A surface of small methyl groups offers a binder little to grip, while exposed carboxylates are costly to strip of water. This site on a DUF952 domain-containing protein from an Acidimicrobiales bacterium posed both problems: an alanine-rich helix ran into a loop bearing tryptophan and tyrosine, with acidic residues at either end. All structures and binding outcomes here were computed predictions, and none was measured in an assay.

Target sequence: MSIVAPALFHILGADEWAAAQAVGWYEPDGFAAEGFVHLSERDQILRPANLLYRGQADLSLLRIDPARLEAEVVYEPGSHGEAELFPHLYGQLNIDAVDDVIGFPCEPDGSFVLPAGL

Starting minibinder, 78 residues: SLAFEFALIRRIAQRADRDEKRAMLRIALQLIFVVKRRGSVEEVRPLFRELRRALRPELHEGADELERAFEEKVRALQ

Co-folded model of the target and the binder:
């Protein structure tokens, strides 16, 4: 029996993803300084969403197959020494690791809930 | 809608190396921003000067076509 690693997720602007697909290259803000891409497990998505993206329209959620990632995923604590570990991708997010793109609208009050069926 | 412009970007990118693609992504994001803010041709032109510096000369004809497309787009929004 094969064990399939759970999907990982990344929040970005829909236009940002459209441009990345056209170019075949994606580099989020902060990557040059940090050296890694911020990812989330399913149950972690809402933390960055409600902390950093509150009220923002036109977001997308990338679903990523970790088996198809070319760079290494390292689980590390958050910036304040939190016990919760978050997956950090230390290198380029190769576009062909993305297996779904999901609209991620905010609620009327600007907060987020997980999309249906996620 | 930027579907035509994205198709032109895709054509250039198919011939571009990684450093060129990185520059193309950065410039494309800035161009999208100019369009969404209903900016002007004066904001488009310096972005294309920067893009041409990052691209091999063989890709400049595609960049010229893309610049014309973006200039037409922003003029139409004026």
């Amino acid at each position: 029996m094969s064990i399939v690693a759970p999907a990982l997720f990344h929040i970005l602007g829909a236009d940002e993803w459209a441009a990345a697909q056209a170019v075949g290259w994606y580099e989020p803000d902060g990557f040059a300084a940090e050296g890694f891409v911020h990812l989330s497990e399913r149950d972690q998505i809402l933390r960055p969403a409600n902390l950093l993206y509150r009220g923002q329209a036109d977001l997308s959620l990338l679903r990523i197959d970790p088996a198809r990632l070319e760079a290494e995923v390292v689980y590390e604590p958050g910036s304040h020494g939190e016990a919760e570990l978050f997956p950090h991708l230390y290198g380029q997010l190769n576009i062909d690791a993305v297996d779904d793109v999901i609209g991620f609208p905010c609620e009327p009050d600007g907060s987020f809930v997980l999309p249906a069926g996620l | 809608s930027l579907a035509f412009e994205f198709a032109l970007i895709r054509r250039i990118a198919q011939r571009a190396d990684r450093d060129e693609k990185r520059a193309m992504l950065r410039i494309a994001l800035q161009l999208i921003f100019v369009v969404k803010r209903r900016g002007s041709v004066e904001e488009v032109r310096p972005l294309f000067r920067e893009l041409r510096r990052a691209l091999r000369p063989e890709l400049h004809e595609g960049a010229d076509e893309l610049e014309r497309a973006f200039e037409e787009k922003v003029r139409a929004l004026q």

The binder met the site with two helices. From the first, Phe6, Ile9 and Ala13 lay along the target helix. From the second, Arg18, Lys21 and Arg22 gathered around target Trp25, Leu25 spanned helix and loop, and Arg22 and Lys36 paired with target Glu27 and Asp15, respectively. Each variant was compared with the template, meaning the best design up to that point. Residues belong to the binder unless identified as the target's.

## Variant 1

Phe6→Thr, in the first helix, gave a far poorer predicted binder. The phenyl ring had rested on target Ala18, whereas threonine touched target Ala22, leaving Ile32 to take up the vacated contact. A small, partly polar side chain probably covered this shallow surface less effectively.

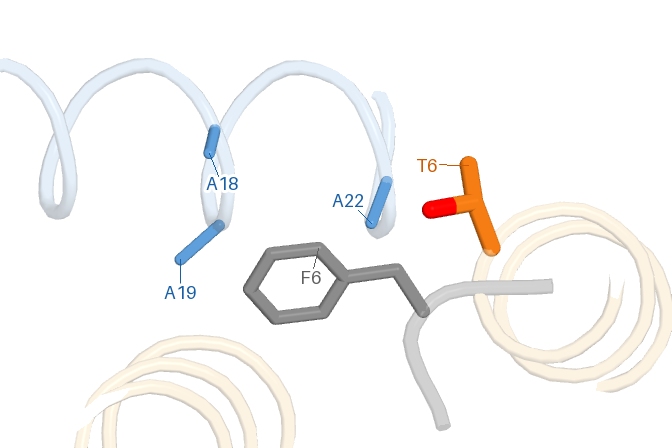
Phe6→Thr near target Ala18, Ala19 and Ala22, with the old side chain gray, the new one orange and target residues blue. Throughout, dashed lines are the polar contacts of just the one model drawn; the discussion ignores those that don't recur across predictions.

## Variant 2

With Lys21→Arg/Arg22→Met in the second helix, the design was a poorer predicted binder. Arg21 kept lysine's contact with target Val23 but not with target Trp25. Met22 still lay against that tryptophan but could not form the salt bridge to target Glu27. Either replacement could have been responsible.

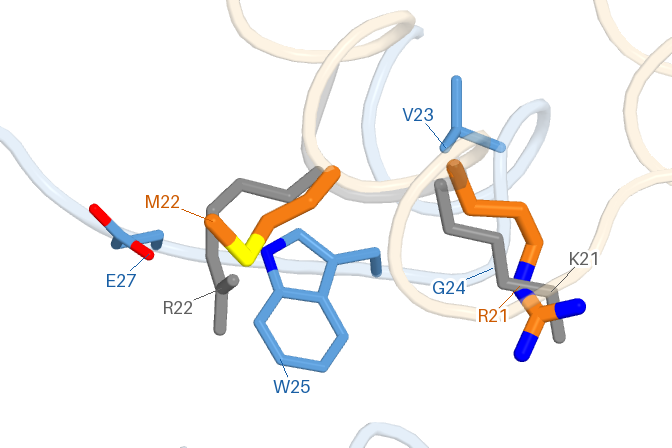
Lys21→Arg/Arg22→Met beside target Val23, Trp25 and Glu27.

## Variant 3

Phe33→Lys, farther along the second helix, produced a better predicted binder and became the template. Phenylalanine had made no steady contact, and lysine only grazed target Asp15, but a positive charge plausibly suited this acidic region. Contacts also shifted elsewhere: Arg10, Ala28 and Ile32 reached target Gly24, Ala19 and Ala18, respectively, while Lys21 and Met24 eased away from target Val23.

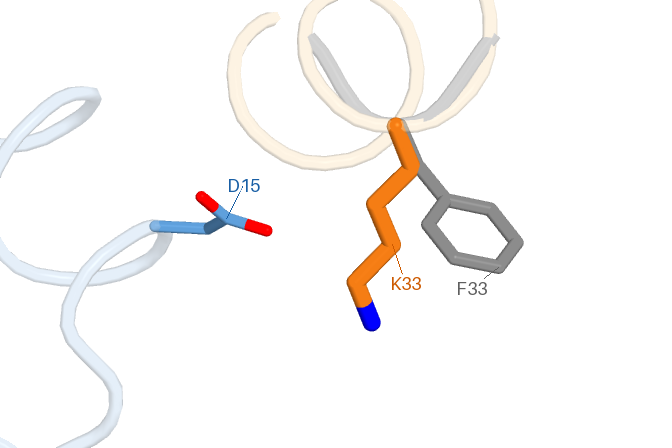
Phe33→Lys near target Asp15, with the old binder superimposed on the new pose.

## Variant 4

The pair Lys21→Ile/Leu29→Lys made a much poorer predicted binder. Ile21 touched target Val23 as well as Trp25. Position 29 traded packing against target Asp15 for a salt bridge to target Asp29 and a hydrogen bond to the target Glu27 backbone. Meanwhile, Ile9 and Arg10 lost contacts, suggesting that the new polar bonds came at a cost to the fit elsewhere.

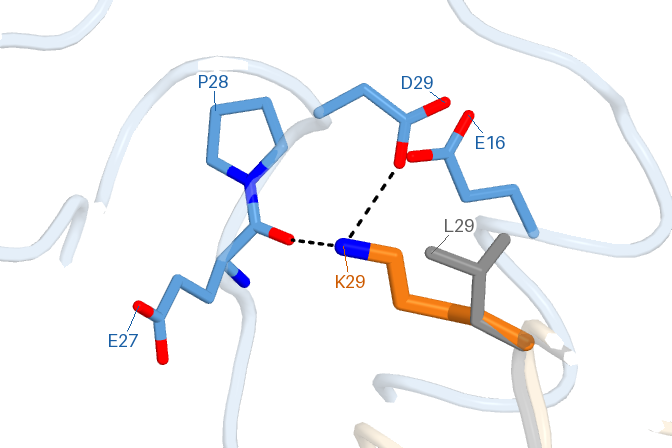
Leu29→Lys near target Glu27, Pro28 and Asp29, with the old binder superimposed on the new pose.

## Variant 5

Phe6→Ala/Met24→Arg was a far poorer predicted binder, and it could not be placed reliably on the target. In the template, Phe6 had leaned on target Ala22 and Met24 had brushed target Val23. Removing the ring or bringing a charge near the valine could each have been harmful.

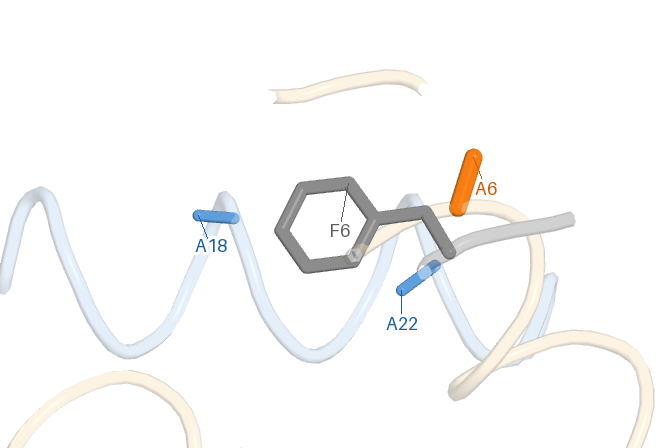
Phe6→Ala near target Ala18 and Ala22, with the variant superimposed on the earlier pose.

## Variant 6

Combining Phe6→Lys/Arg10→Leu likewise yielded a much poorer predicted binder, with no dependable binding geometry. It removed both the ring on target Ala22 and the arginine that had hydrogen-bonded to the backbone of target Gln21 and Ala22. The two effects could not be separated.

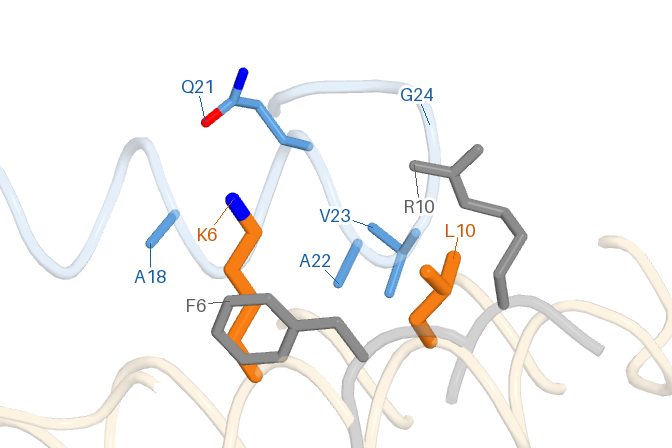
Phe6→Lys/Arg10→Leu with target Ala18, Gln21, Ala22 and Val23.

## Variant 7

After Met24→Tyr/Leu25→Ile, the design was a far poorer predicted binder whose position on the target was uncertain. Met24 had sat at the edge of target Val23, and Leu25 had covered target Ala19, Ala20, Trp25 and Tyr26. Added bulk or altered branching might have disturbed this central patch, but this variant alone could not show which.

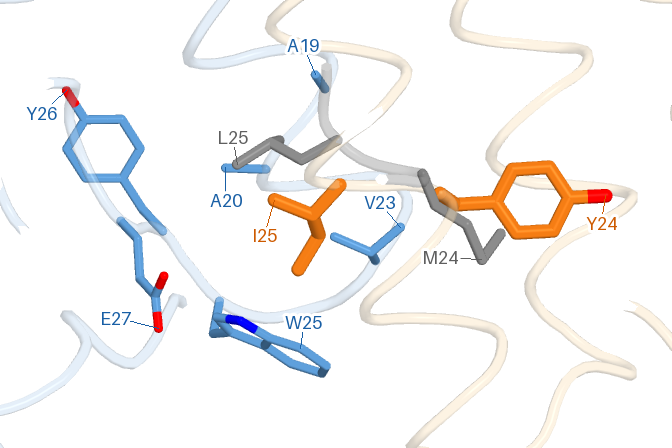
Met24→Tyr/Leu25→Ile facing target Ala19, Ala20, Val23 and Trp25.

## Variant 8

Arg22→Ser resulted in a poorer predicted binder. Arginine had both lain against target Trp25 and paired with target Glu27. Serine managed a hydrogen bond to the glutamate but no longer reached the indole ring, and that lost covering may explain the decline.

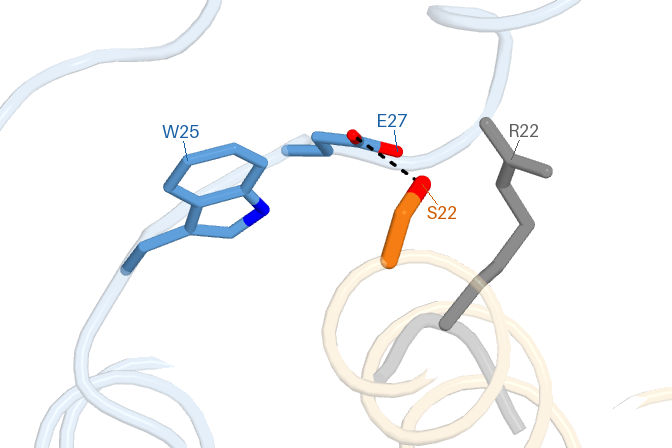
Arg22→Ser beside target Trp25 and Glu27.

## Variant 9

The single replacement Lys21→Tyr made a far poorer predicted binder. Lysine's flexible chain had rested against target Trp25. A broad, rigid ring may not have fitted there, although no trustworthy pose emerged to confirm it.

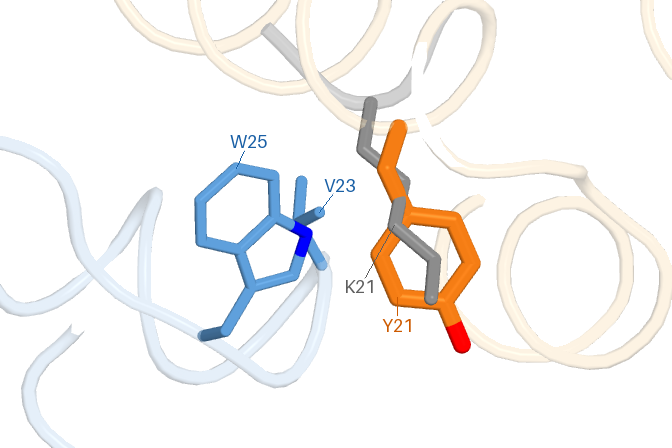
Lys21→Tyr near target Val23 and Trp25.

## Variant 10

Lys21→Ile, now on its own, was a poorer predicted binder. Contact with target Trp25 survived, but Arg10 lost its hydrogen bond to the target Ala22 backbone. Isoleucine branches close to the main chain, which may have altered how the helices settled on the target.

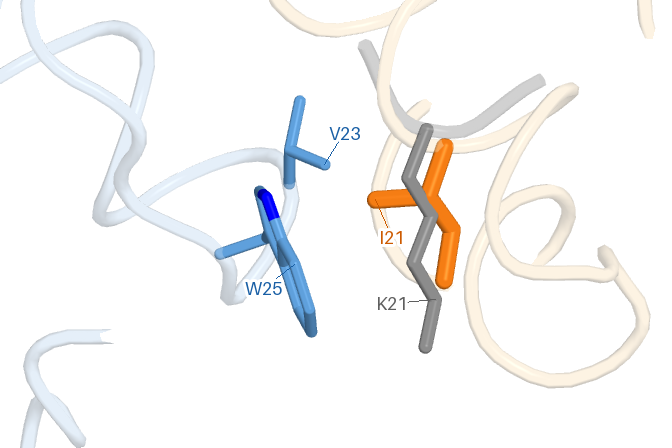
Lys21→Ile near target Val23 and Trp25.

## Variant 11

Together, Ala13→Val/Lys21→Arg gave a much poorer predicted binder. The two positions kept their respective partners, target Val23 and Trp25, but the first helix's contacts changed. Phe6 moved from target Ala22 to target Asp15 and Ala18, Ile9 left target Val23, and Arg10 lost its bond to the target Gln21 backbone. Extra bulk at either replaced position might have forced this rearrangement.

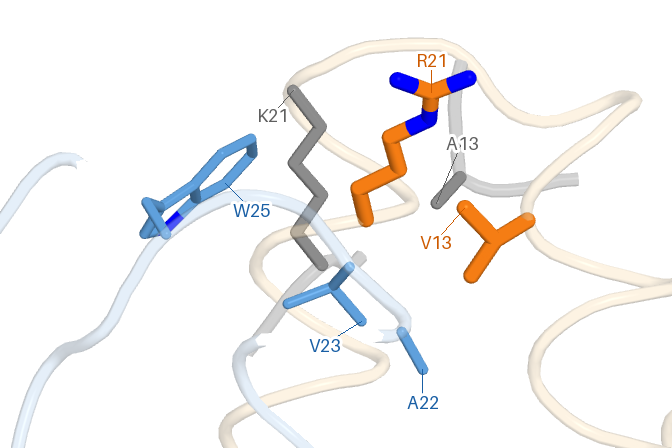
Ala13→Val/Lys21→Arg with target Ala22, Val23 and Trp25.

## Variant 12

Arg10→Leu left the design a poorer predicted binder. Arginine had hydrogen-bonded to the backbone of target Gln21 and Ala22 and lain across target Val23 and Gly24, whereas leucine touched only target Ala22. The end of a helix exposes carbonyl oxygens, which probably suited a long, positive side chain better than a hydrocarbon.

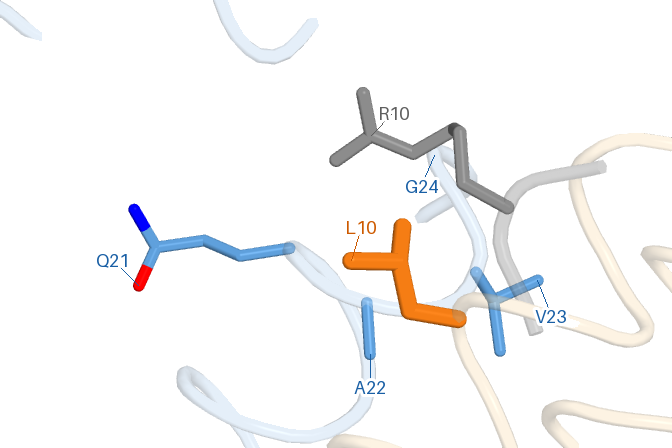
Arg10→Leu beside target Gln21, Ala22, Val23 and Gly24.

## Variant 13

Lys21→Leu was about as good a predicted binder as the template and was not carried forward. Leucine preserved the contact with target Trp25, and Arg18 gained a salt bridge to target Glu27. Set beside the isoleucine and tyrosine variants, this suggested that shape mattered more than charge at position 21.

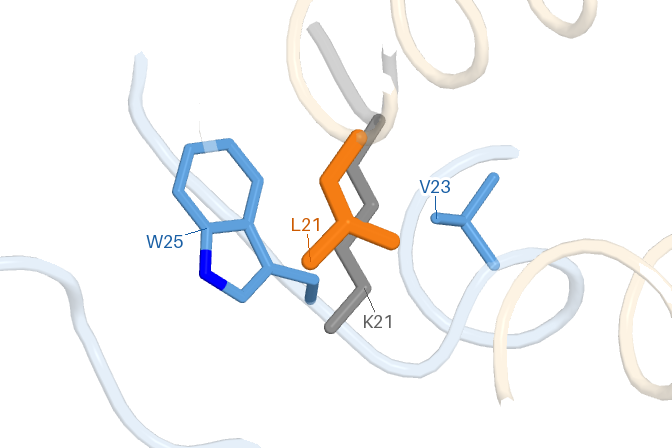
Lys21→Leu near target Val23 and Trp25.

## Variant 14

Ile9→Leu/Phe48→Met gave a better predicted binder, and both replacements entered the template. Leu9 kept isoleucine's contacts with target Ala22 and Val23 and added target Ala19. Phe6 shifted onto target Asp15, Ala18 and Ala19, while Arg10 gave up its backbone hydrogen bonds, which were evidently dispensable in this pose. Wider coverage of the alanines may have helped. Position 48, in the third helix, had no steady target contact before or after, but an indirect contribution could not be excluded.

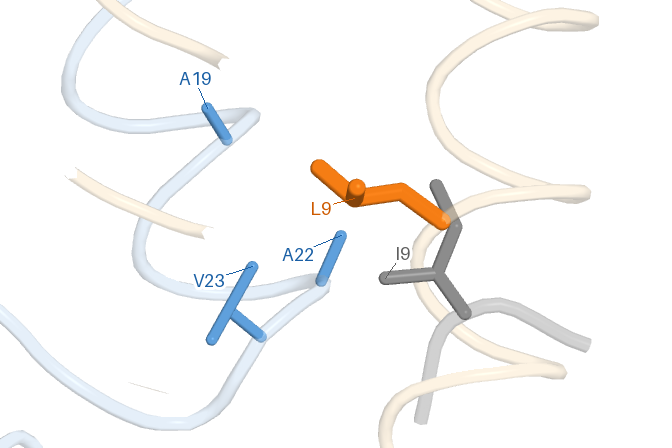
Ile9→Leu against target Ala19, Ala22 and Val23.

## Variant 15

With Leu25→Ile alone, the design was a better predicted binder and took over as the template. Isoleucine retained target Ala19, Ala20 and Trp25 but released target Tyr26 and Glu27. At the same time, Lys21 met target Trp25 and Leu29 met target Pro28, so the shorter reach may have let neighboring side chains settle. This cast suspicion on Tyr24 in variant 7, although the template had also changed since then.

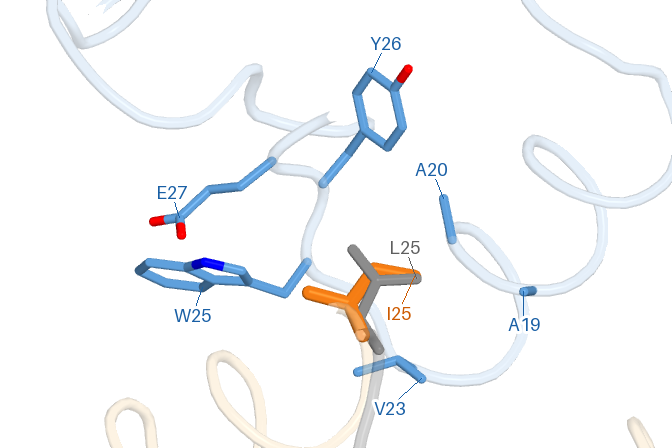
Leu25→Ile facing target Ala19, Ala20, Trp25, Tyr26 and Glu27.

## Variant 16

Arg22→Pro made neither a clearly better nor a clearly poorer predicted binder, so the template kept arginine. Proline still touched target Trp25, and Lys21 gained a hydrogen bond to the target Val23 backbone. The salt bridge to target Glu27 disappeared, as did that between Lys36 and target Asp15. Compared with serine, proline suggested that covering the indole mattered more than pairing charges.

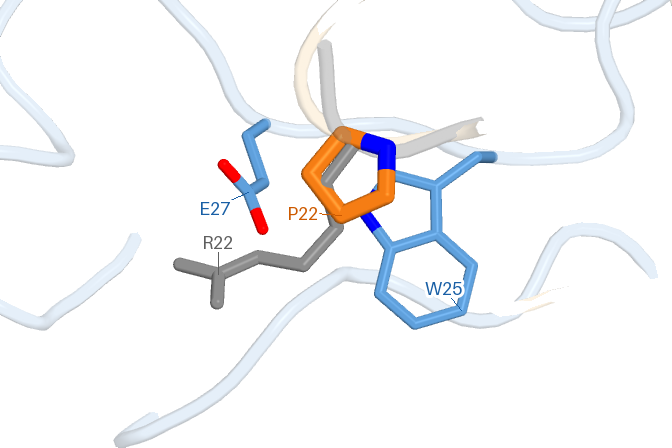
Arg22→Pro beside target Trp25 and Glu27.

## Variant 17

Leu2→Lys/Arg10→His proved a poorer predicted binder. In the binder's opening loop, Leu2 had scarcely reached target Asp15; lysine formed a salt bridge to it, but Lys36 lost its own. His10 kept the contact with target Ala22 and added a hydrogen bond to its backbone. One ion pair seemed merely to have displaced another, and the contacts did not clearly explain the decline.

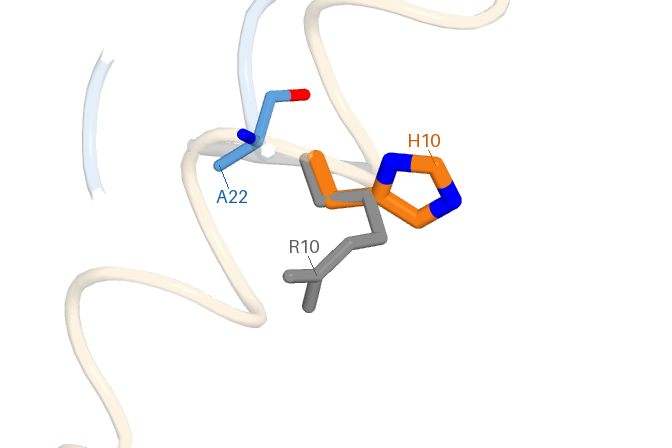
Arg10→His beside target Ala22.

## Variant 18

The replacements Met24→Arg/Ile25→Phe produced a far poorer predicted binder. Arg24 retained little of methionine's contact with target Val23. Phe25 spread beyond isoleucine's footprint to target Val23, Tyr26 and Glu27, yet Leu29 left target Pro28 and Lys33 lost the salt bridge it had by then formed with target Asp29. The ring may have propped the helix away, or the charge may have suited the valine poorly.

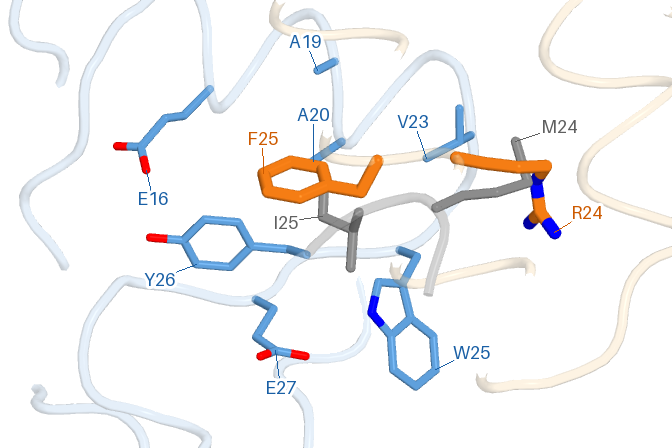
Met24→Arg/Ile25→Phe among target Ala19, Ala20, Val23, Trp25, Tyr26 and Glu27.

## Variant 19

Leu2→Met/Phe6→Tyr was a poorer predicted binder. Met2 made fuller contact with target Asp15 than leucine had. Tyr6 kept the ring's contacts and hydrogen-bonded to the side chain and backbone of that aspartate, while Lys21 lost touch with target Trp25. The new bonds may not have repaid the cost of removing water from the polar groups, though neither replacement was tested alone.

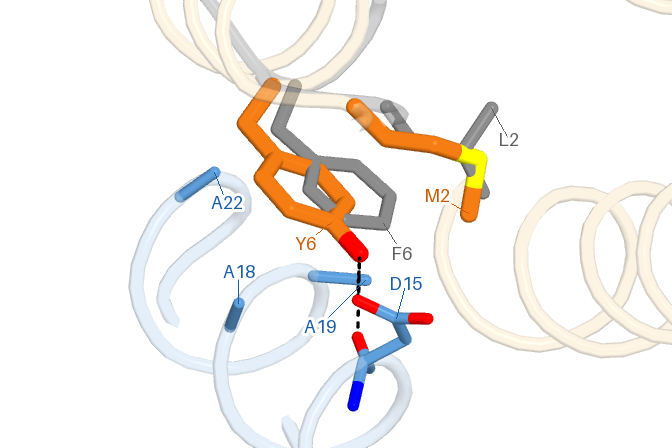
Leu2→Met/Phe6→Tyr near target Asp15, Ala18 and Ala19.

## What the site favored

The best design was variant 15, which carried Ile9→Leu/Leu25→Ile/Phe33→Lys/Phe48→Met. It was a far better predicted binder than the starting design, with a confidently modelled interface.

Final sequence: SLAFEFALLRRIAQRADRDEKRAMIRIALQLIKVVKRRGSVEEVRPLMRELRRALRPELHEGADELERAFEEKVRALQ

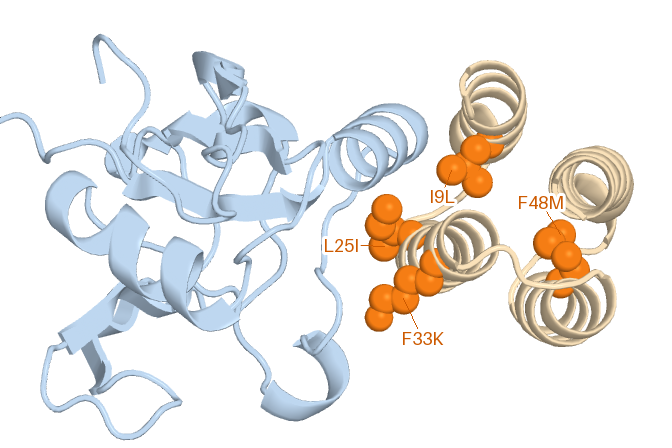
The whole final complex, with the target pale blue, the binder pale orange and side chains that differ from the start as orange spheres.

The predictions favored a closely fitted nonpolar cover for the target helix: phenylalanine at binder position 6 over target Ala18 and Ala19, and isoleucine at 25 over target Ala19, Ala20 and Trp25. Leu9, Ala13 and Met24 surrounded target Val23, although their separate contributions were never isolated. Beside target Trp25, lysine or leucine served at position 21, and arginine or proline at 22. Positive charge suited the margins, with Arg10 at the end of the target helix and Lys33 and Lys36 opposite target Asp29 and Asp15.

The predictions disfavored small or polar replacements at position 6, leucine at 10, isoleucine or tyrosine at 21, and serine at 22. Larger residues at 13, 24 and 25 also fared badly, though only in paired replacements. Extra hydrogen bonds and salt bridges were no guarantee of better predicted binding, and the favored designs kept the nonpolar center well seated, with complementary charges around its edge.